Minibinder variants against a cyanobacterial CopG family regulator

The target was a CopG family transcriptional regulator from Cyanophyceae, possibly one domain of it. Its site spanned several helices and loops, mixing hydrophobic and charged side chains.

Target sequence: MNNSLYDMNNAELRQYLSENRNDETAFSQALEVLLSRKKDGFKYPAPQSMTYEEVEAIFKFKLNEDN

Starting 87-residue minibinder: SARKTRMVYFVLAILLDELKKEPSVTKKEKKIIKKMKKTLMKLMKKGSSLKDAEKAVLKILRENKDDASEDFLVDAYSFLKSSLALA

Predicted starting complex, target first:
């Protein structure tokens, strides 16, 4: 069923996103296919090496900065 | 488990702030980022599940699809998945 999305080119996938914007599963599946086609993969590595305390400190500074 | 849930919220908000710095991100896309961050903050304060957070972020992307490029939608989706993988 979902294998047909991998047969679509990017233009077809963009239209599919628009036609299925009220269908969370279909929308996210199309984004998954588009993500799999990106050359660089993740632009920003996930901060898996950071501790909770480090992440919390960054988040708290950004909250204060936005205020 | 509660720490991991909060860590996912923190990481996603940080990544969205980094996305905001990209030169290709438009003013409309920056407004989408603000909406996602505000919604995530509300859900985190309510103690909502990560499933609820995922649904909320995806709903914002769907509702604002016309104001966002494909690259923006894919990047935001990538950040959502990366953050959820920490849990």
């Amino acid at each position: 069923m979902n294998n047909s999305l991998y047969d679509m080119n990017n233009a077809e996938l963009r239209q599919y996103l628009s036609e299925n914007r009220n269908d969370e599963t279909a929308f996210s599946q199309a984004l998954e296919v588009l993500l799999s086609r990106k050359k660089d993969g993740f632009k920003y590595p996930a901060p898996q090496s950071m501790t909770y305390e480090e992440v919390e400190a960054i988040f708290k500074f950004k909250l204060n900065e936005d205020n | 488990s509660a720490r991991k849930t909060r860590m996912v919220y923190f990481v996603l908000a940080i990544l969205l702030d980094e996305l905001k710095k990209e030169p290709s991100v438009t003013k409309k896309e920056k407004k989408i980022i603000k909406k996602m961050k505000k919604t995530l903050m509300k859900l985190m304060k309510k103690g909502s599940s990560l499933k609820d957070a995922e649904k909320a972020v995806l709903k914002i992307l769907r509702e604002n699809k016309d104001d966002a490029s494909e690259d923006f939608l894919v990047d935001a989706y990538s950040f959502l998945k990366s953050s959820l993988a920490l849990a």

Every structure and outcome here was computed, and none was measured. Initially, binder helices 1 and 2 lay against the target's surface around Y52, V55 and F59, helix 3 met its R21 and F27, and helix 4 covered its L31, L34 and L35. Each trial mutated the template, meaning the best design so far.

Trial 1 changed K to V at position 65, in helix 3, which per the model probably boosted affinity. Lysine had lain against target L17, S18 and F27, hydrogen bonding to S18. Valine gave up that bond, kept the packing, and added contact with target R21 and a backbone hydrogen bond to R14. A compact side chain may have suited this partly hydrophobic spot. The variant became the template.

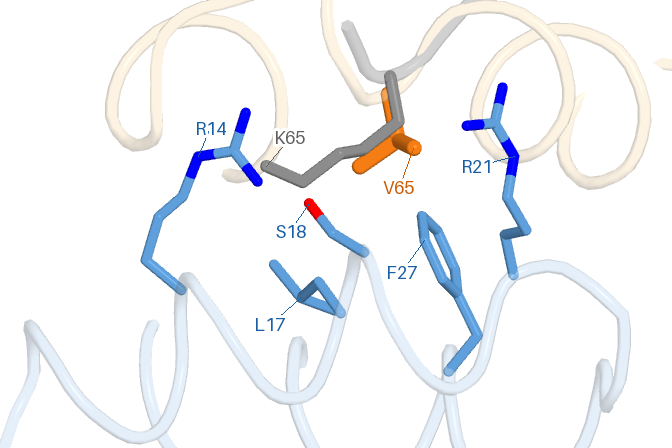
K to V at position 65, with the old side chain gray, the new one orange, and target R14, L17, S18, R21 and F27 blue. In every panel, a dashed line is a polar contact in that particular model; a bond that most other predictions lack is treated as absent in the text.

Trial 2 combined L to F at position 61 with D to H at position 71, and the binder was predicted to underperform the template. Phenylalanine met target F27 as leucine had, while histidine lost the salt bridge to target K38. That loss was a plausible cause, though neither mutation was isolated.

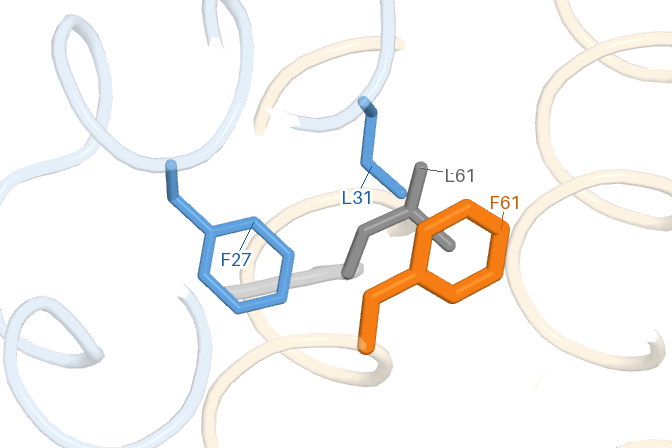
L to F at position 61, beside target F27 and L31.

Trial 3 evaluated R to Y at position 62 with L to Y at position 86, and the computed call was unfavorable. Binder Y62 kept contact with target R21 and F27 but lost arginine's contact with E24 and its hydrogen bond to the R21 backbone. Near the binder's end, Y86 retained target P47 but not Q48.

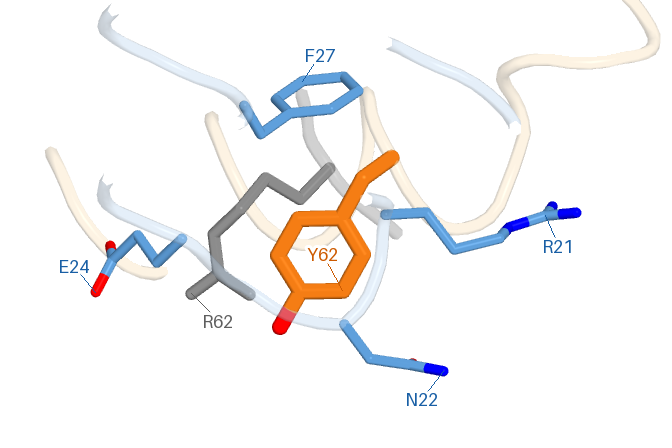
R to Y at position 62, beside target R21, E24 and F27.

Trial 4 changed V to W at position 65, giving a variant expected to associate less readily than the template. Tryptophan touched the same target residues but lost the backbone hydrogen bond to R14. Binder L61 also left target F27, suggesting that the bulky ring displaced helix 3.

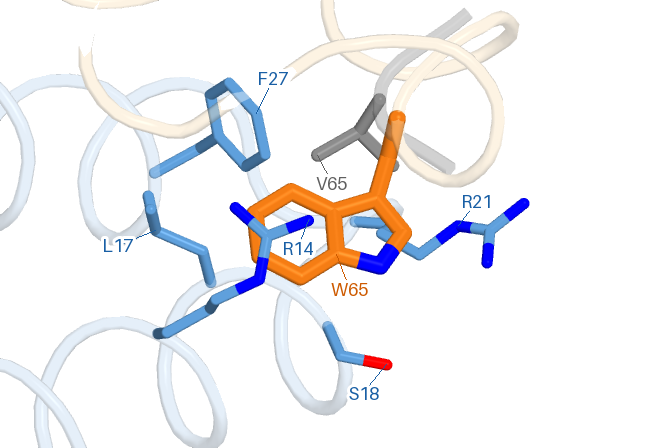
V to W at position 65, among target R14, L17, S18, R21 and F27.

Trial 5 changed K to I at position 37, in helix 2, and the model held the target about equally tightly. Isoleucine lost the salt bridge to target D66 and only grazed L63. Salt bridges gained elsewhere may have compensated. The template kept lysine.

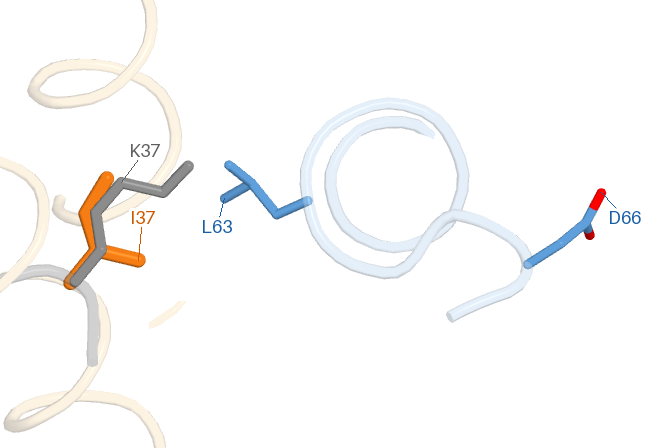
K to I at position 37, near target L63 and D66.

Trial 6, L to E at position 58, was a predicted loss for binding. Leucine in helix 3 had rested against target E24. Glutamate put a second negative charge there, probably replacing packing with repulsion.

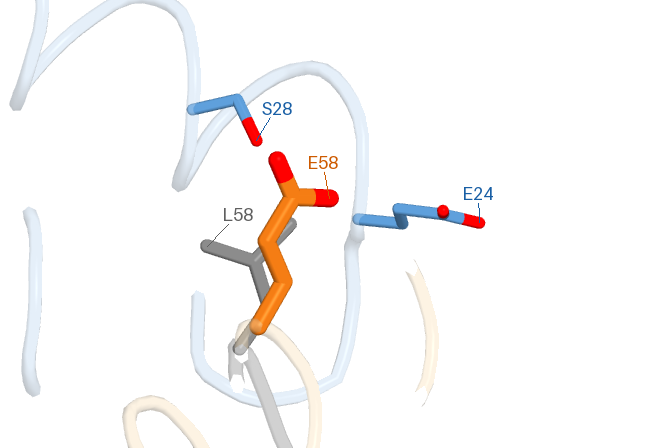
L to E at position 58, near target E24 and S28.

Trial 7 paired F to M at position 10 with F to A at position 79, which probably raised affinity according to the model. Flexible methionine kept phenylalanine's contacts with target Y52, V55, E56 and F59, whereas alanine gave up target F42 and Y44. Helix 1 appeared to resettle, with binder I14 moving from target V55 to F59 and K62. The contacts did not reveal which mutation helped. Both entered the template.

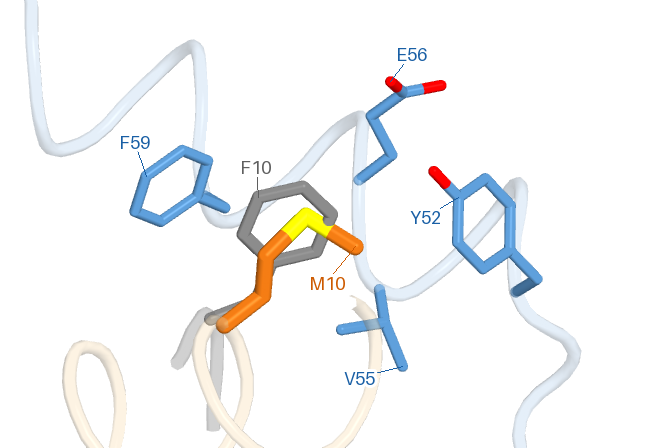
F to M at position 10, against target Y52, V55, E56 and F59.

Trial 8 changed M to V at position 44, and this binder fell short of the template in predicted binding. Methionine had reached from helix 2 to target F59. Valine, apparently too short, made no lasting contact.

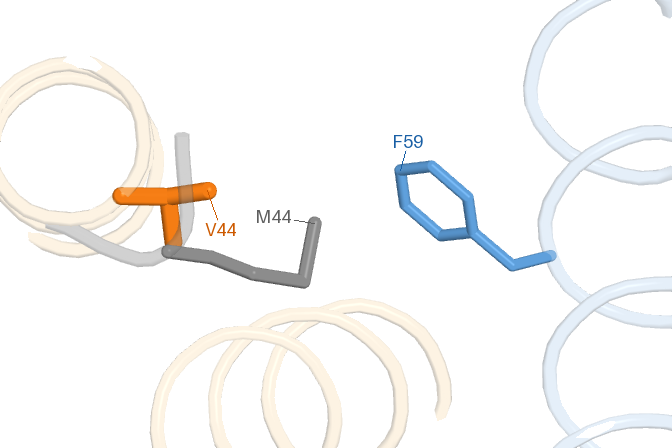
M to V at position 44, with target F59.

Trial 9 tested Y to F at position 77 with S to A at position 78, and the computed verdict was neutral. Phenylalanine stayed against target L31, E32 and L35 but lacked the hydroxyl that had bonded to E32. Alanine settled against target L35, so a loss and a gain may have cancelled. Neither was carried forward.

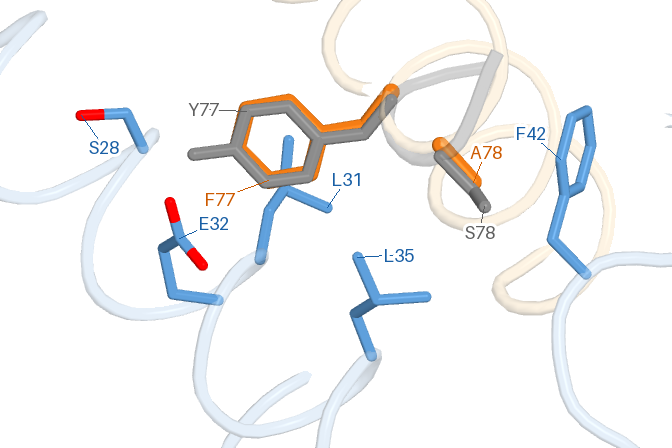
Y to F at position 77 and S to A at position 78, near target L31, E32, L35 and F42.

Trial 10 combined R to F at position 62 with V to D at position 65, and the variant was predicted to associate far less readily. Phenylalanine preserved arginine's packing but lost both hydrogen bonds with target R21. Aspartate formed salt bridges with target R14 and R21 but left L17 and F27. The new charge pairs apparently could not offset the combined losses.

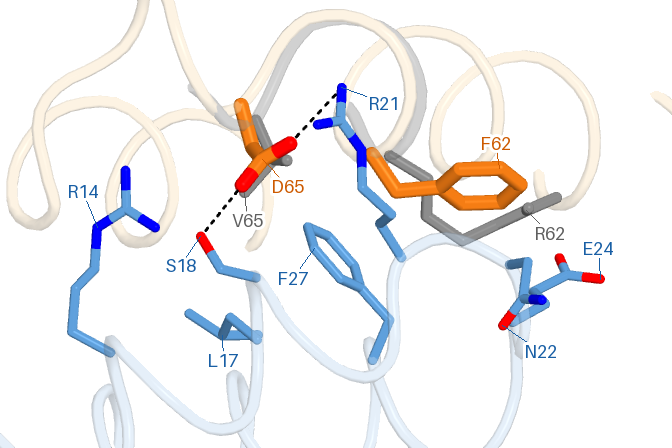
V to D at position 65 and R to F at position 62, near target R14, L17, R21, E24 and F27.

Trial 11 introduced D to M at position 17 and S to A at position 78, with which the target was expected to be held more tightly. Aspartate had touched target K62 while sitting near the like-charged D66. Methionine removed that repulsion and lay along target K62, L63 and D66, while alanine met L35 and F42. Trial 9 hinted that methionine mattered more, but did not isolate either mutation. Both joined the template.

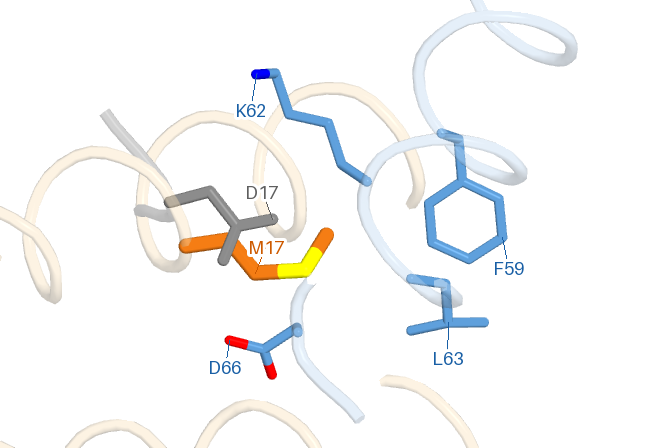
D to M at position 17, beside target F59, K62, L63 and D66.

Trial 12, E to H at position 18, was binding-neutral in the model. Histidine stayed against target Y44 and K62 without glutamate's salt bridge to K62, suggesting that the bridge was dispensable. The template was unchanged.

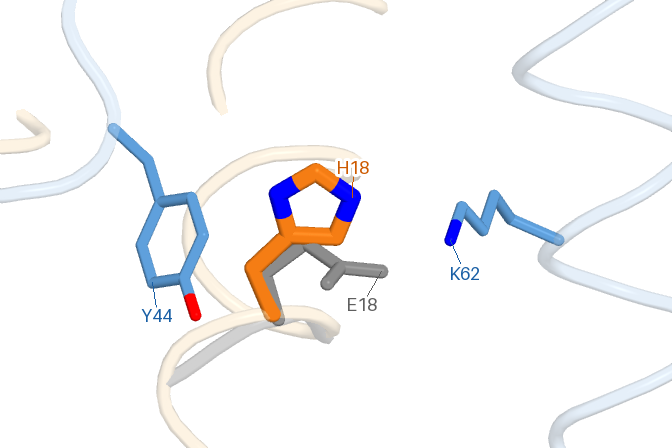
E to H at position 18, beside target Y44 and K62.

Trial 13 paired K to N at position 55 with V to F at position 74, which per the model probably lowered affinity sharply. Lysine had only brushed target E24, and asparagine made no stable contact. Phenylalanine added target G41 and F42 to valine's L34, L35 and K38, but binder V11 and L58 lost contacts elsewhere. The ring may have shifted the binder's seating, although its share of the loss was unresolved.

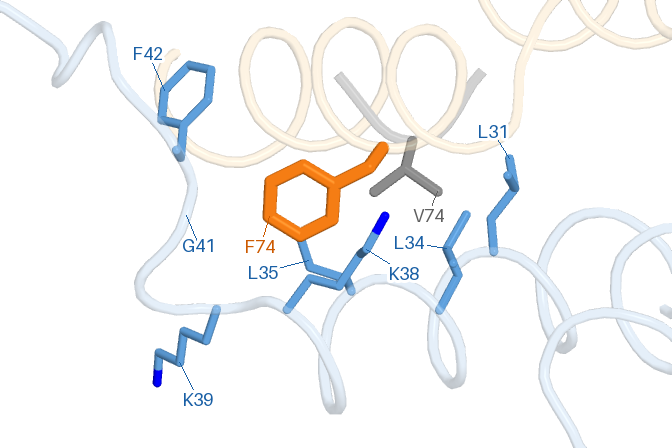
V to F at position 74, among target L34, L35, K38, G41 and F42.

Trial 14 changed V to W at position 74 alone, and the modelled binder underperformed the template. Tryptophan hydrogen bonded to the target backbone at L34 and R37 and traded K38 for K39. However, binder V11 left target A46 and binder E22 left target Y44, again suggesting that bulk here disturbed distant contacts.

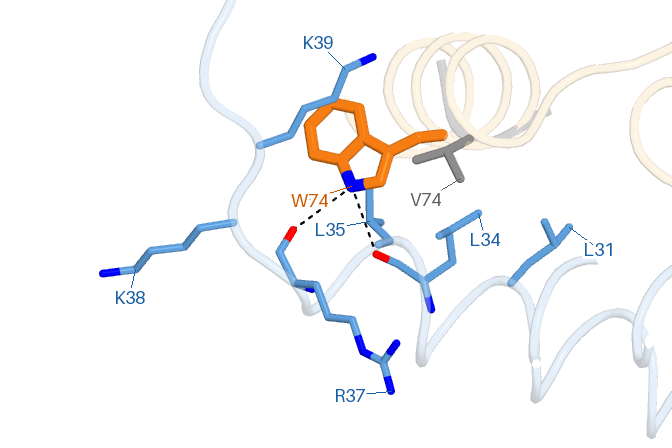
V to W at position 74, among target L34, L35, R37, K38 and K39.

Trial 15 evaluated R to Y at position 6 with V to E at position 65, and the prediction was neutral. Tyrosine remained against target Y52 but lost the hydrogen bond to it and the salt bridge to E56. Glutamate paired with target R14 and R21 and, unlike aspartate, still reached F27, perhaps through its extra methylene. Neither mutation was kept.

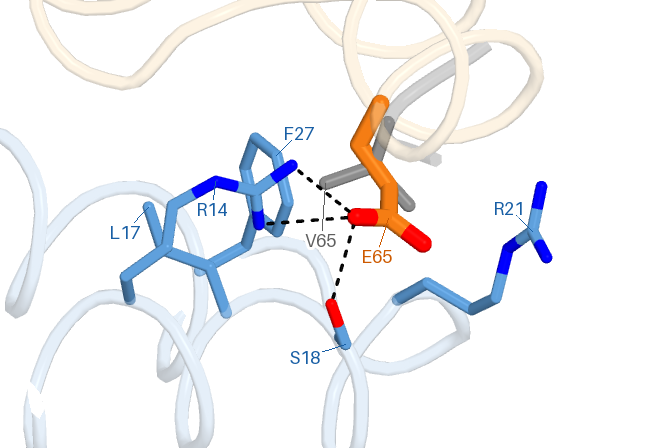
V to E at position 65, among target R14, L17, S18, R21 and F27.

Trial 16 combined A to Q at position 68 with D to E at position 75, giving a variant expected to associate about as readily as the template. The loop's hydrogen bond from position 68 to target R14 survived, as it used the binder's backbone. Glutamate lost the salt bridge to target K38, which may have mattered little because binder D71 also supplied one. The template stood.

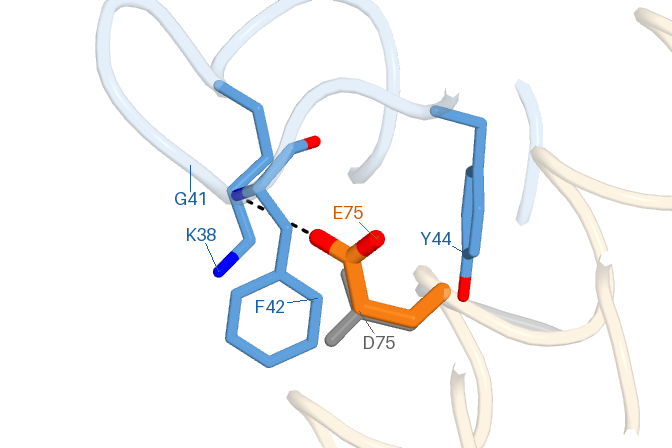
D to E at position 75, near target K38, G41, F42 and Y44.

Trial 17 combined V to D at position 65 with V to W at position 74, and the model held the target more weakly. Aspartate again exchanged target L17 and F27 for salt bridges, tryptophan again bonded to the target backbone, and binder L58 and L61 lost their packing. Tryptophan alone had already been unfavorable, so aspartate's contribution was unclear.

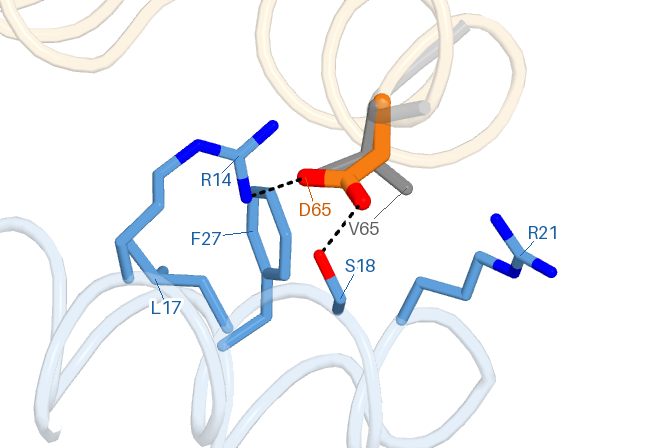
V to D at position 65, among target R14, L17, S18, R21 and F27.

The best design was the template from trial 11, carrying M10, M17, V65, A78 and A79. Its predicted binding was far better than that of the start, and its interface was modelled with confidence.

Final sequence: SARKTRMVYMVLAILLMELKKEPSVTKKEKKIIKKMKKTLMKLMKKGSSLKDAEKAVLKILRENVDDASEDFLVDAYAALKSSLALA

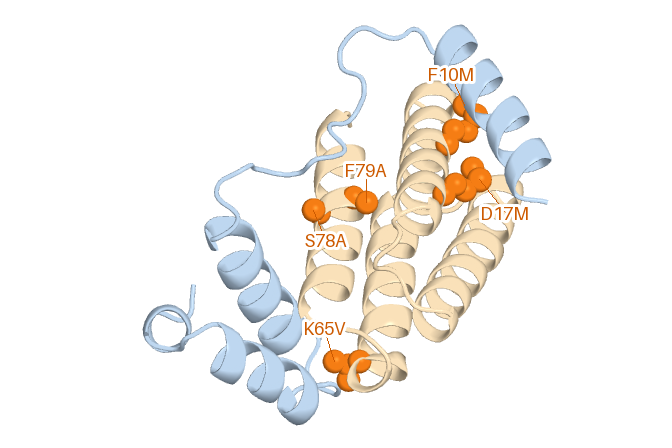
The final complex, with the target pale blue, the binder pale orange, and side chains that differ from the start as orange spheres.

Overall, the predictions favored flexible hydrophobic side chains along the target's Y52 to D66 stretch: binder M10 and M17, each accepted within a pair, and M44, long enough to reach target F59. In binder helix 3, they favored leucine at 58, a hydrogen-bonding arginine at 62 and compact valine at 65, where glutamate was tolerated in one pairing. In helix 4, they favored valine at 74 against target L34 and L35, and accommodated alanines at 78 and 79. They argued against an acid facing target E24, a short side chain at binder position 44, and large rings at 65 or 74, even when those rings added local contacts.